The target is a C40 family peptidase from Herbaspirillum, or possibly one domain of it. The site in question combines helical surface with neighboring loops and a stretch near the end of the chain, and the binder is a nanobody.

Target sequence: MPSFLRPWLLPILCLVNAAAGAGEIPASSARFAAHALSSLSSGIRYKFGGTDPDSGLDCSAFIALLYKDAGGGDLPRTAREISTVGVRVAAGAMQPGDLVFFRDGQRGIAHVGIYVGGENFVHASRKHGVIYQSRLSEPYWKSRFKGARRLPQSTPIFSHHREAQ

Starting nanobody: QVQLVESGGGLVQAGGSLRLSCAASGYNFKTDSIGWFRQAPGKEREGVAAMSGISGYTLYADSVKGRFTISRDKGKNTVYLQMDSLKPEDTATYYCAAGRFGGYREEFYQWGQGTQVTVSS

A model of the two together, with the target as the first chain:
Amino acid sequence: MPSFLRPWLLPILCLVNAAAGAGEIPASSARFAAHALSSLSSGIRYKFGGTDPDSGLDCSAFIALLYKDAGGGDLPRTAREISTVGVRVAAGAMQPGDLVFFRDGQRGIAHVGIYVGGENFVHASRKHGVIYQSRLSEPYWKSRFKGARRLPQSTPIFSHHREAQ
Amino acid sequence: QVQLVESGGGLVQAGGSLRLSCAASGYNFKTDSIGWFRQAPGKEREGVAAMSGISGYTLYADSVKGRFTISRDKGKNTVYLQMDSLKPEDTATYYCAAGRFGGYREEFYQWGQGTQVTVSS
């Protein structure tokens, strides 16, 4: 089966191929997580209420732009609204590309990031002023964690045999 | 408005290398993505490589992985395609395009004129 959609997603890396046969991460989820990791070198700054990557992004604007950048659809503007999109994911069932949500004191969900595997997530960080990788096990984030969501699957990029148009 | 100008094409022997350049005006490395496409005579235009304007994520067609590298120079507003270990089947007109990183032709709204790459055996 020489299909472009072969299940060996990352066949060259080998670190995933041994497990890939039984529990492969969907291509679109892995791609979204890869976009998040790549964004750590983007130079994008944090800006409260920001929606323009040249002047800065807030947490939810970053997620929405990154999801579209990875081939996904539109997302709502706020972290709270985004927390209702897709399907709920239990903490023990998270996979790279899932969104993770955090509360801000008494205001409920106020922050969002992208889980990238292990204990790590990528987000536009107010504290660090940039796109940053933080750990879910860090006491600050652990005490504020409010859930995870899996977004709808994005369209494959450079899809082989896709009809022209 | 985005304006794109390719350069660096030419004739090269198999196993050789070329570096294509795409100079862009109106392109924003933080919002607009650049893709490289190619079209051989009698074939459909196909995607070769792309670089996201937001994340900097790169994607390559399977046929060029490990041989081609897309890169950018933010200071010069220029994107490059380094093509190594060239094969005769890489012979095509190469186009750069600006748009969204979705990977579909219809998501790229501005195209360059193209530069010819010919790989002889």

All structures and outcomes here are computed rather than measured, so read every effect on binding as a prediction. Nanobody residues are numbered sequentially, not by an antibody scheme.

At the start, the nanobody's CDR1 loop lies against target Pro53 and Asp54. CDR2 meets the helical surface around target His35, Ser39 and Asp69, while CDR3 reaches toward target Ile157 and Arg162. Each step modifies the current lead, the best design so far.

## Step 1: Ser55 in CDR2

Predicted affinity following Ser55→Gly turns out lower. The serine packs against target His35 and Ser39, shares a backbone hydrogen bond with Ser39, and hydrogen-bonds to Asp69. Glycine only grazes that surface. Binder Ile54 picks up contacts nearby, but probably too little to replace a small hydroxyl side chain that fits well. The serine stays.

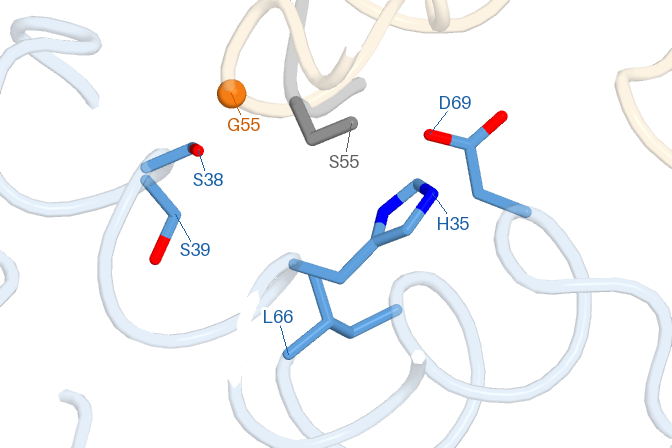
Ser55→Gly beside target His35, Ser39 and Asp69, with the old side chain in gray, the new residue in orange and the target in blue. In every panel, a dashed line is a polar contact in that particular model; the discussion ignores those that don't recur across predictions.

## Step 2: Ser52 in CDR2

After Ser52→Asn, the predicted affinity is much lower. Serine hydrogen-bonds to target Asp69, whereas the asparagine variant cannot be placed on the target with confidence. Asparagine can donate hydrogen bonds too, so its extra size is a plausible problem.

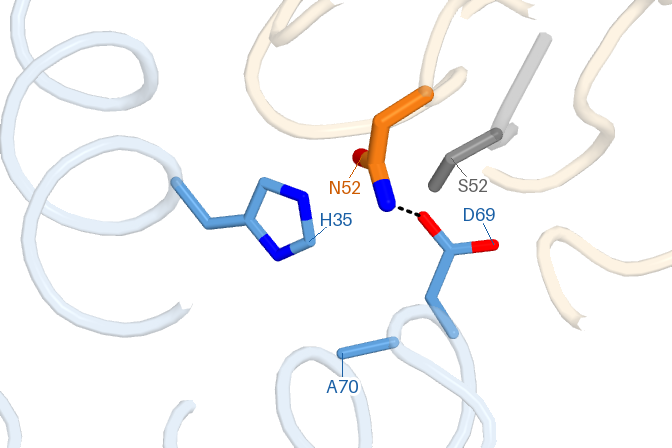
Ser52→Asn near target His35, Asp69 and Ala70.

## Step 3: Four substitutions in CDR2

The variant with Ser52→Ile, Ile54→Thr, Ser55→Gly and Tyr57→Asn is predicted to bind far more weakly than the current lead. No reliable binding arrangement emerges. The substitutions remove both hydroxyls that bond to target Asp69, along with the ring that rests on target Ala34 and His35, but their individual effects cannot be separated.

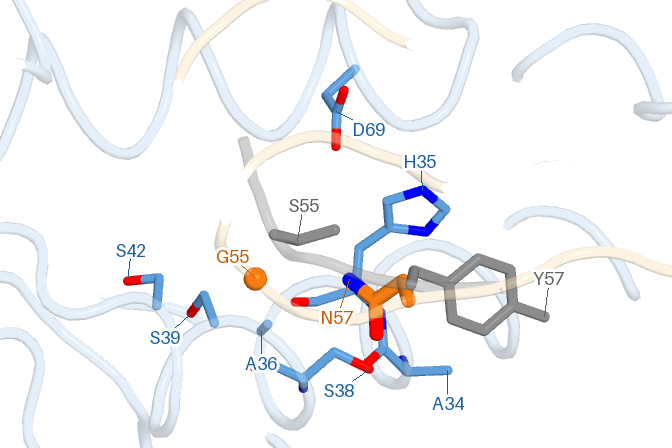
Tyr57→Asn and Ser55→Gly, laid onto the earlier design's pose, near target Ala34, His35, Ser39 and Asp69.

## Step 4: Ser55 and three CDR3 positions

Modeled affinity following Ser55→Thr, Phe101→Leu, Gly102→Arg and Tyr104→Asp comes out lower. Threonine keeps the packing on target Ser39 but loses serine's hydrogen bonds. Binder Phe101 had lain against target His35, Asp69 and Ile157, and Tyr104 against Thr155 and Arg162. All three new CDR3 residues merely brush the target. The nanobody shifts, and thinner contact in both loops may explain the decline.

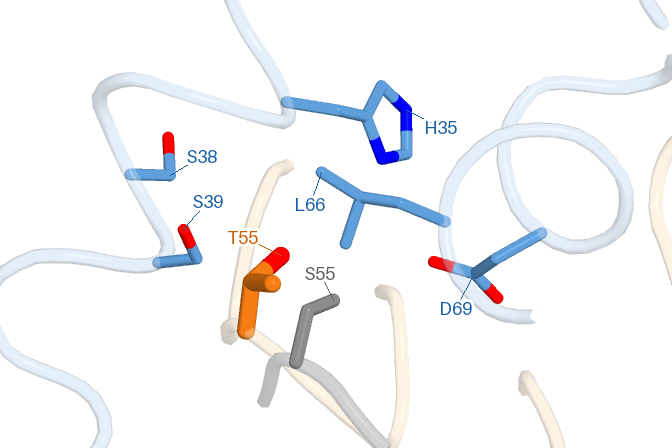
Ser55→Thr among target His35, Ser39 and Asp69.

## Step 5: Tyr104 in CDR3

After Tyr104→Phe, the expected affinity is about the same. Without the hydroxyl, the ring no longer holds steady contact with target Thr155 and Arg162, which suggests those contacts contribute little. The starting design remains the current lead.

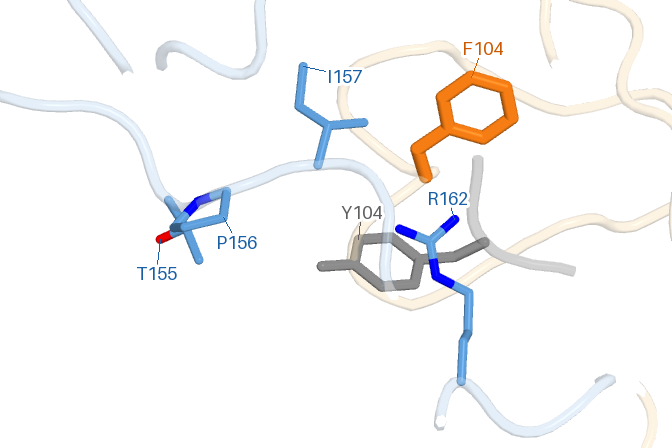
Tyr104→Phe near target Thr155, Ile157 and Arg162.

## Step 6: Substitutions in all three loops

Combining Asn28→Leu, Tyr57→Glu, Leu59→Val and Gly102→Ser gives lower predicted affinity than the current lead. Leucine cannot make asparagine's hydrogen bond to target Asp54. Glutamate gains a salt bridge to target Arg31 and a hydrogen bond to His35, but gives up the tyrosine's packing on Ala34 and His35. Valine still touches target Ile157 and Phe158, and serine hardly engages.

The nanobody also shifts, pulling its Lys30 away from target Pro53 and Asp54. An attractive new salt bridge does not guarantee a better interface overall.

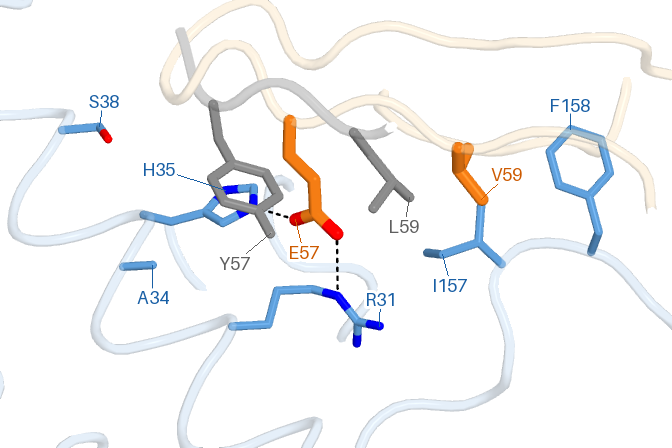
Tyr57→Glu and Leu59→Val with target Arg31, His35, Ile157 and Phe158.

## Step 7: Ser55 again

Predicted affinity following Ser55→His turns out much lower, and the model finds no convincing placement. A ring probably cannot fit where serine nestles among target His35, Ser39 and Asp69. With glycine also falling short, this position seems to need a small polar side chain.

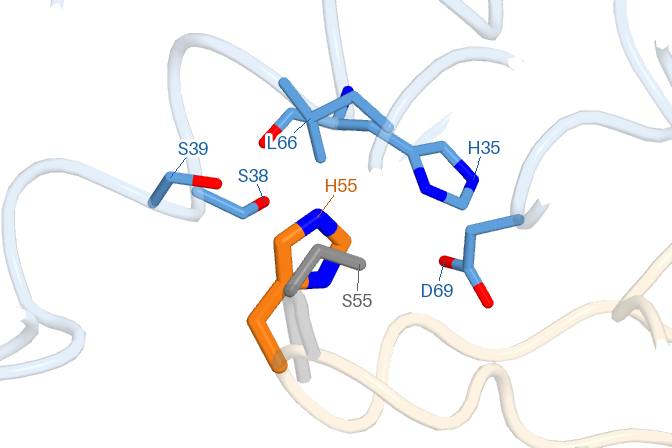
Ser55→His beside target His35, Ser39 and Asp69.

## Step 8: Thr31 in CDR1

After Thr31→Trp, the predicted affinity is higher. Threonine touches only target Pro53. Tryptophan spreads across Ile44, Pro53 and Asp54 and hydrogen-bonds to Asp54, so a larger, mostly nonpolar side chain appears to suit this loop surface.

The nanobody settles differently too. Its Asn28 loses the bond to target Asp54, its Lys30 trades packing for a salt bridge to that residue, and its Ser33 and Gly53 backbone bond to target Asp69. This variant becomes the current lead.

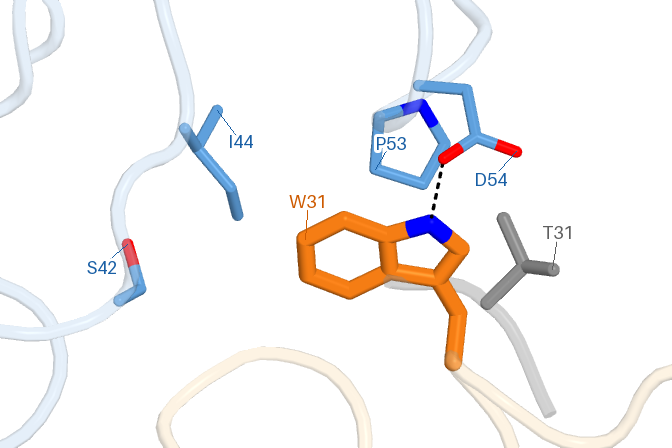
Thr31→Trp against target Ile44, Pro53 and Asp54.

## Step 9: Leu59 and three CDR3 positions

The variant with Leu59→Trp, Gly102→Ile, Tyr104→Asp and Phe108→Tyr is predicted to bind more tightly than the current lead. Tryptophan keeps leucine's contact with target Phe158 and extends to His161. Isoleucine packs against target Ile157 and Phe158, which glycine scarcely reached. Aspartate exchanges packing on target Thr155 for hydrogen bonds to Ser159, while Tyr108 loses phenylalanine's contact with target Ile157.

A closer fit to this stretch plausibly outweighs the bonds to target Asp69 that binder Ser33 and Gly53 lose as the pose moves. No single substitution can take the credit, and all four carry forward.

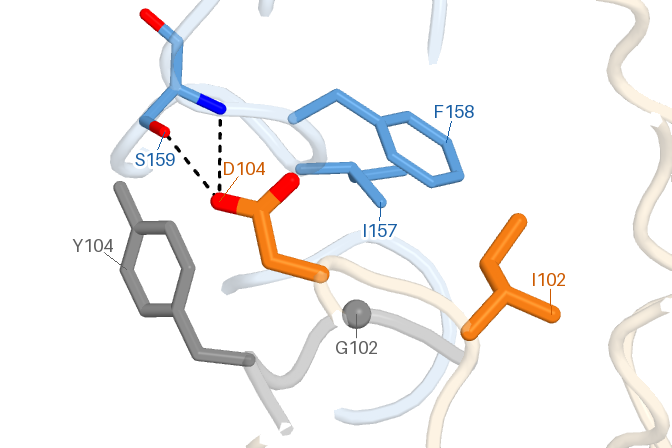
Tyr104→Asp and Gly102→Ile near target Ile157, Phe158 and Ser159, with the old binder laid onto the new pose.

## Step 10: Ile54 in CDR2

Computed affinity following Ile54→Arg is much lower, with no dependable pose. The isoleucine packs on target Pro53, near Ile44 and Leu65. A long, charged side chain is probably hard to bury in these greasy surroundings, even with target Asp69 close by.

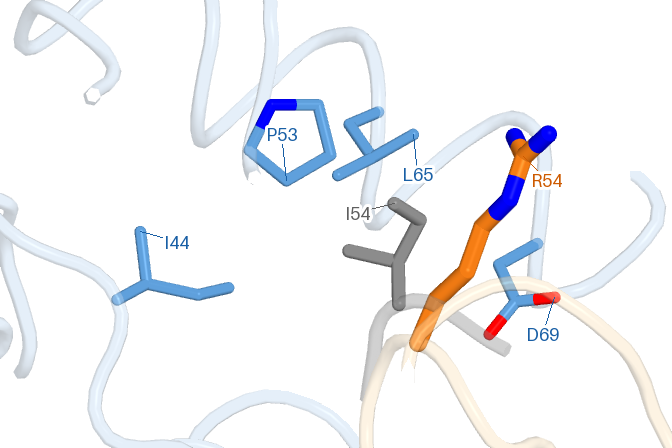
Ile54→Arg near target Ile44, Pro53, Leu65 and Asp69.

## Step 11: Ile102 in CDR3

After Ile102→Trp, the predicted affinity is essentially unchanged. The ring keeps contact with target Ile157 and swaps Phe158 for Gly71. The nanobody shifts, gaining some CDR2 contacts and losing others. Extra bulk seems to buy nothing, and isoleucine stays.

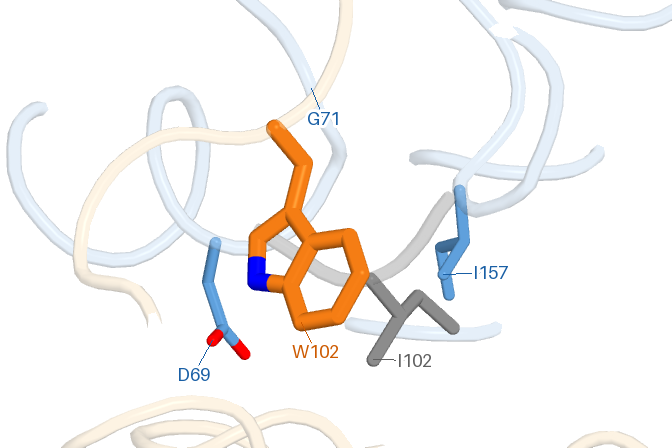
Ile102→Trp near target Asp69, Gly71 and Ile157, with the old binder laid onto the new pose.

## Step 12: Gly103 in CDR3

The Gly103→Ser variant has a predicted affinity similar to the current lead's. Glycine skims target Ile157 and Phe158, and serine skims Ile157 and the stretch from Lys68 to Gly71. Neither makes a firm contact, and the substitution is not kept.

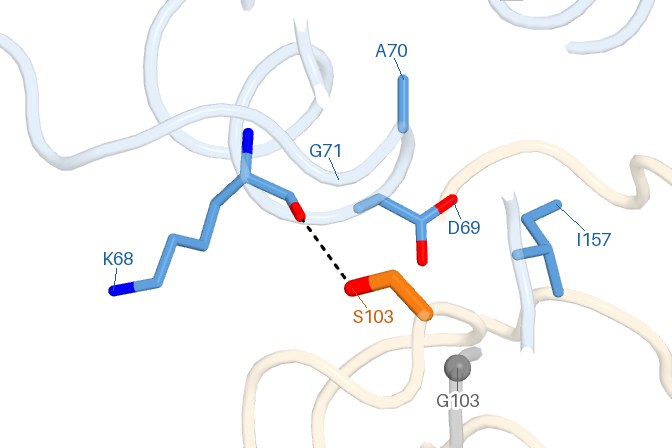
Gly103→Ser near target Lys68, Asp69, Gly71 and Ile157, with the old binder laid onto the new pose.

## Step 13: Trp31 in CDR1

Predicted affinity following Trp31→Leu turns out about the same. Leucine packs only on target Asp54, giving up the hydrogen bond and the contacts with Ile44 and Pro53. Binder Ile54 moves from target Pro53 to Leu65 and Asp69, which may compensate. Tryptophan stays, though its particular contacts appear dispensable when another sizable hydrophobic residue stands in.

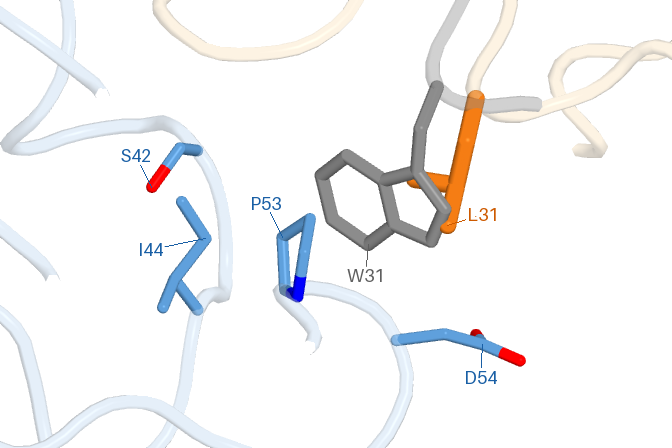
Trp31→Leu beside target Ile44, Pro53 and Asp54.

## Step 14: Ile54 again

After Ile54→Leu, the modeled affinity is roughly equal. Leucine keeps the contact with target Pro53 and adds Ile44, Leu65, Leu66 and Asp69. Touching more residues brings no clear gain, and hydrophobic character may matter more here than exact shape. The current lead keeps isoleucine.

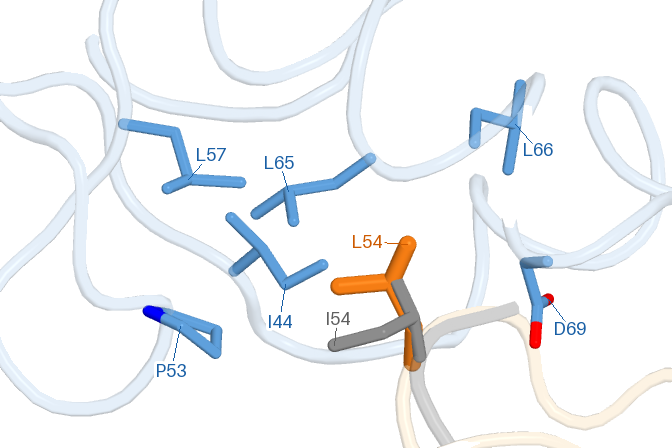
Ile54→Leu among target Ile44, Pro53, Leu65, Leu66 and Asp69.

## Step 15: Lys30 in CDR1

The Lys30→Tyr variant has higher predicted affinity than the current lead. Lysine's salt bridge to target Asp54 disappears and tyrosine makes no lasting contact, so the local contacts do not explain the result.

The benefit may come from the accompanying shift. Binder Ser33 and the Gly53 backbone regain their bonds to target Asp69, and binder Ser52 switches from Asp69 to His35, although other hydrogen bonds are lost. Tyr30 carries forward.

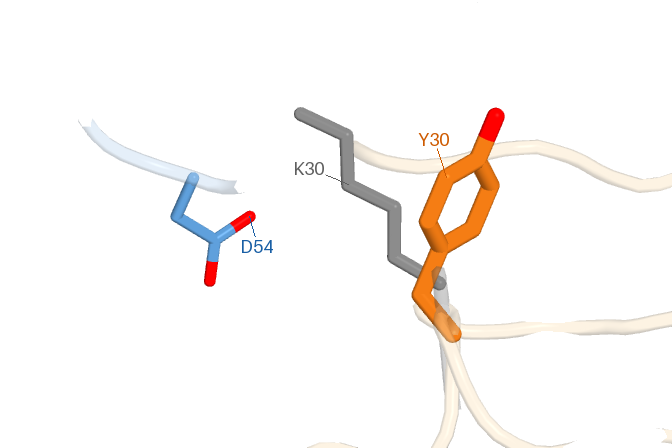
Lys30→Tyr near target Asp54.

## Step 16: Trp31 again

Predicted affinity following Trp31→Asn turns out much lower. Asparagine holds no steady contact, and binder Tyr30 takes over the patch on target Ile44, Pro53 and Asp54. In this new pose, binder Ser33 loses target Asp69, and binder Asp104 loses its packing on target Phe158 and its bond to the Ser159 backbone. Since leucine was tolerated earlier, hydrophobic bulk at position 31 may help seat the whole nanobody. Tryptophan stays.

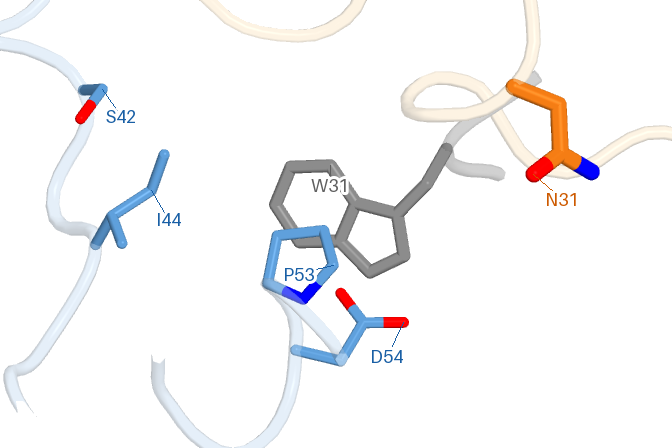
Trp31→Asn beside target Ile44, Pro53 and Asp54.

## What this target wants

The best design is the one from step 15, carrying Lys30→Tyr, Thr31→Trp, Leu59→Trp, Gly102→Ile, Tyr104→Asp and Phe108→Tyr. It is predicted to bind far better than the starting nanobody, with a confidently modeled interface.

Final nanobody: QVQLVESGGGLVQAGGSLRLSCAASGYNFYWDSIGWFRQAPGKEREGVAAMSGISGYTWYADSVKGRFTISRDKGKNTVYLQMDSLKPEDTATYYCAAGRFIGDREEYYQWGQGTQVTVSS

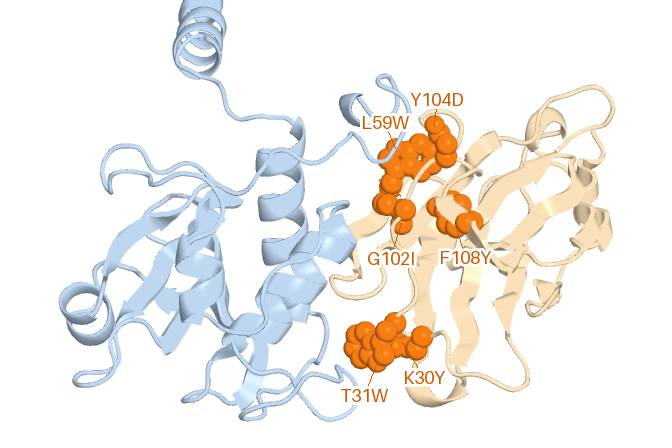
The whole final complex, with the target in pale blue, the binder in pale orange and the side chains that differ from the start as orange spheres.

Around target His35, Ser39 and Asp69, the predictions favor small hydrogen-bonding residues: serines at binder positions 52 and 55, supported by Ser33 and the CDR2 backbone. Beside them, they favor hydrophobic side chains on the surface formed by target Ile44, Pro53, Asp54 and Leu65, with tryptophan or leucine at binder position 31 and isoleucine or leucine at 54. Tyrosine is preferred to lysine at binder position 30, apparently for indirect reasons.

Along target Ile157 to Ser159, the favored combination is hydrophobic packing from binder positions 59 and 102 with hydrogen bonding from Asp104, though these arrived only as a group.

The predictions argue against enlarging binder Ser52 or Ser55, stripping Ser55 to glycine, putting arginine at binder position 54, or placing a small polar residue at 31. They favor a well-seated interface as a whole over any one extra contact or salt bridge.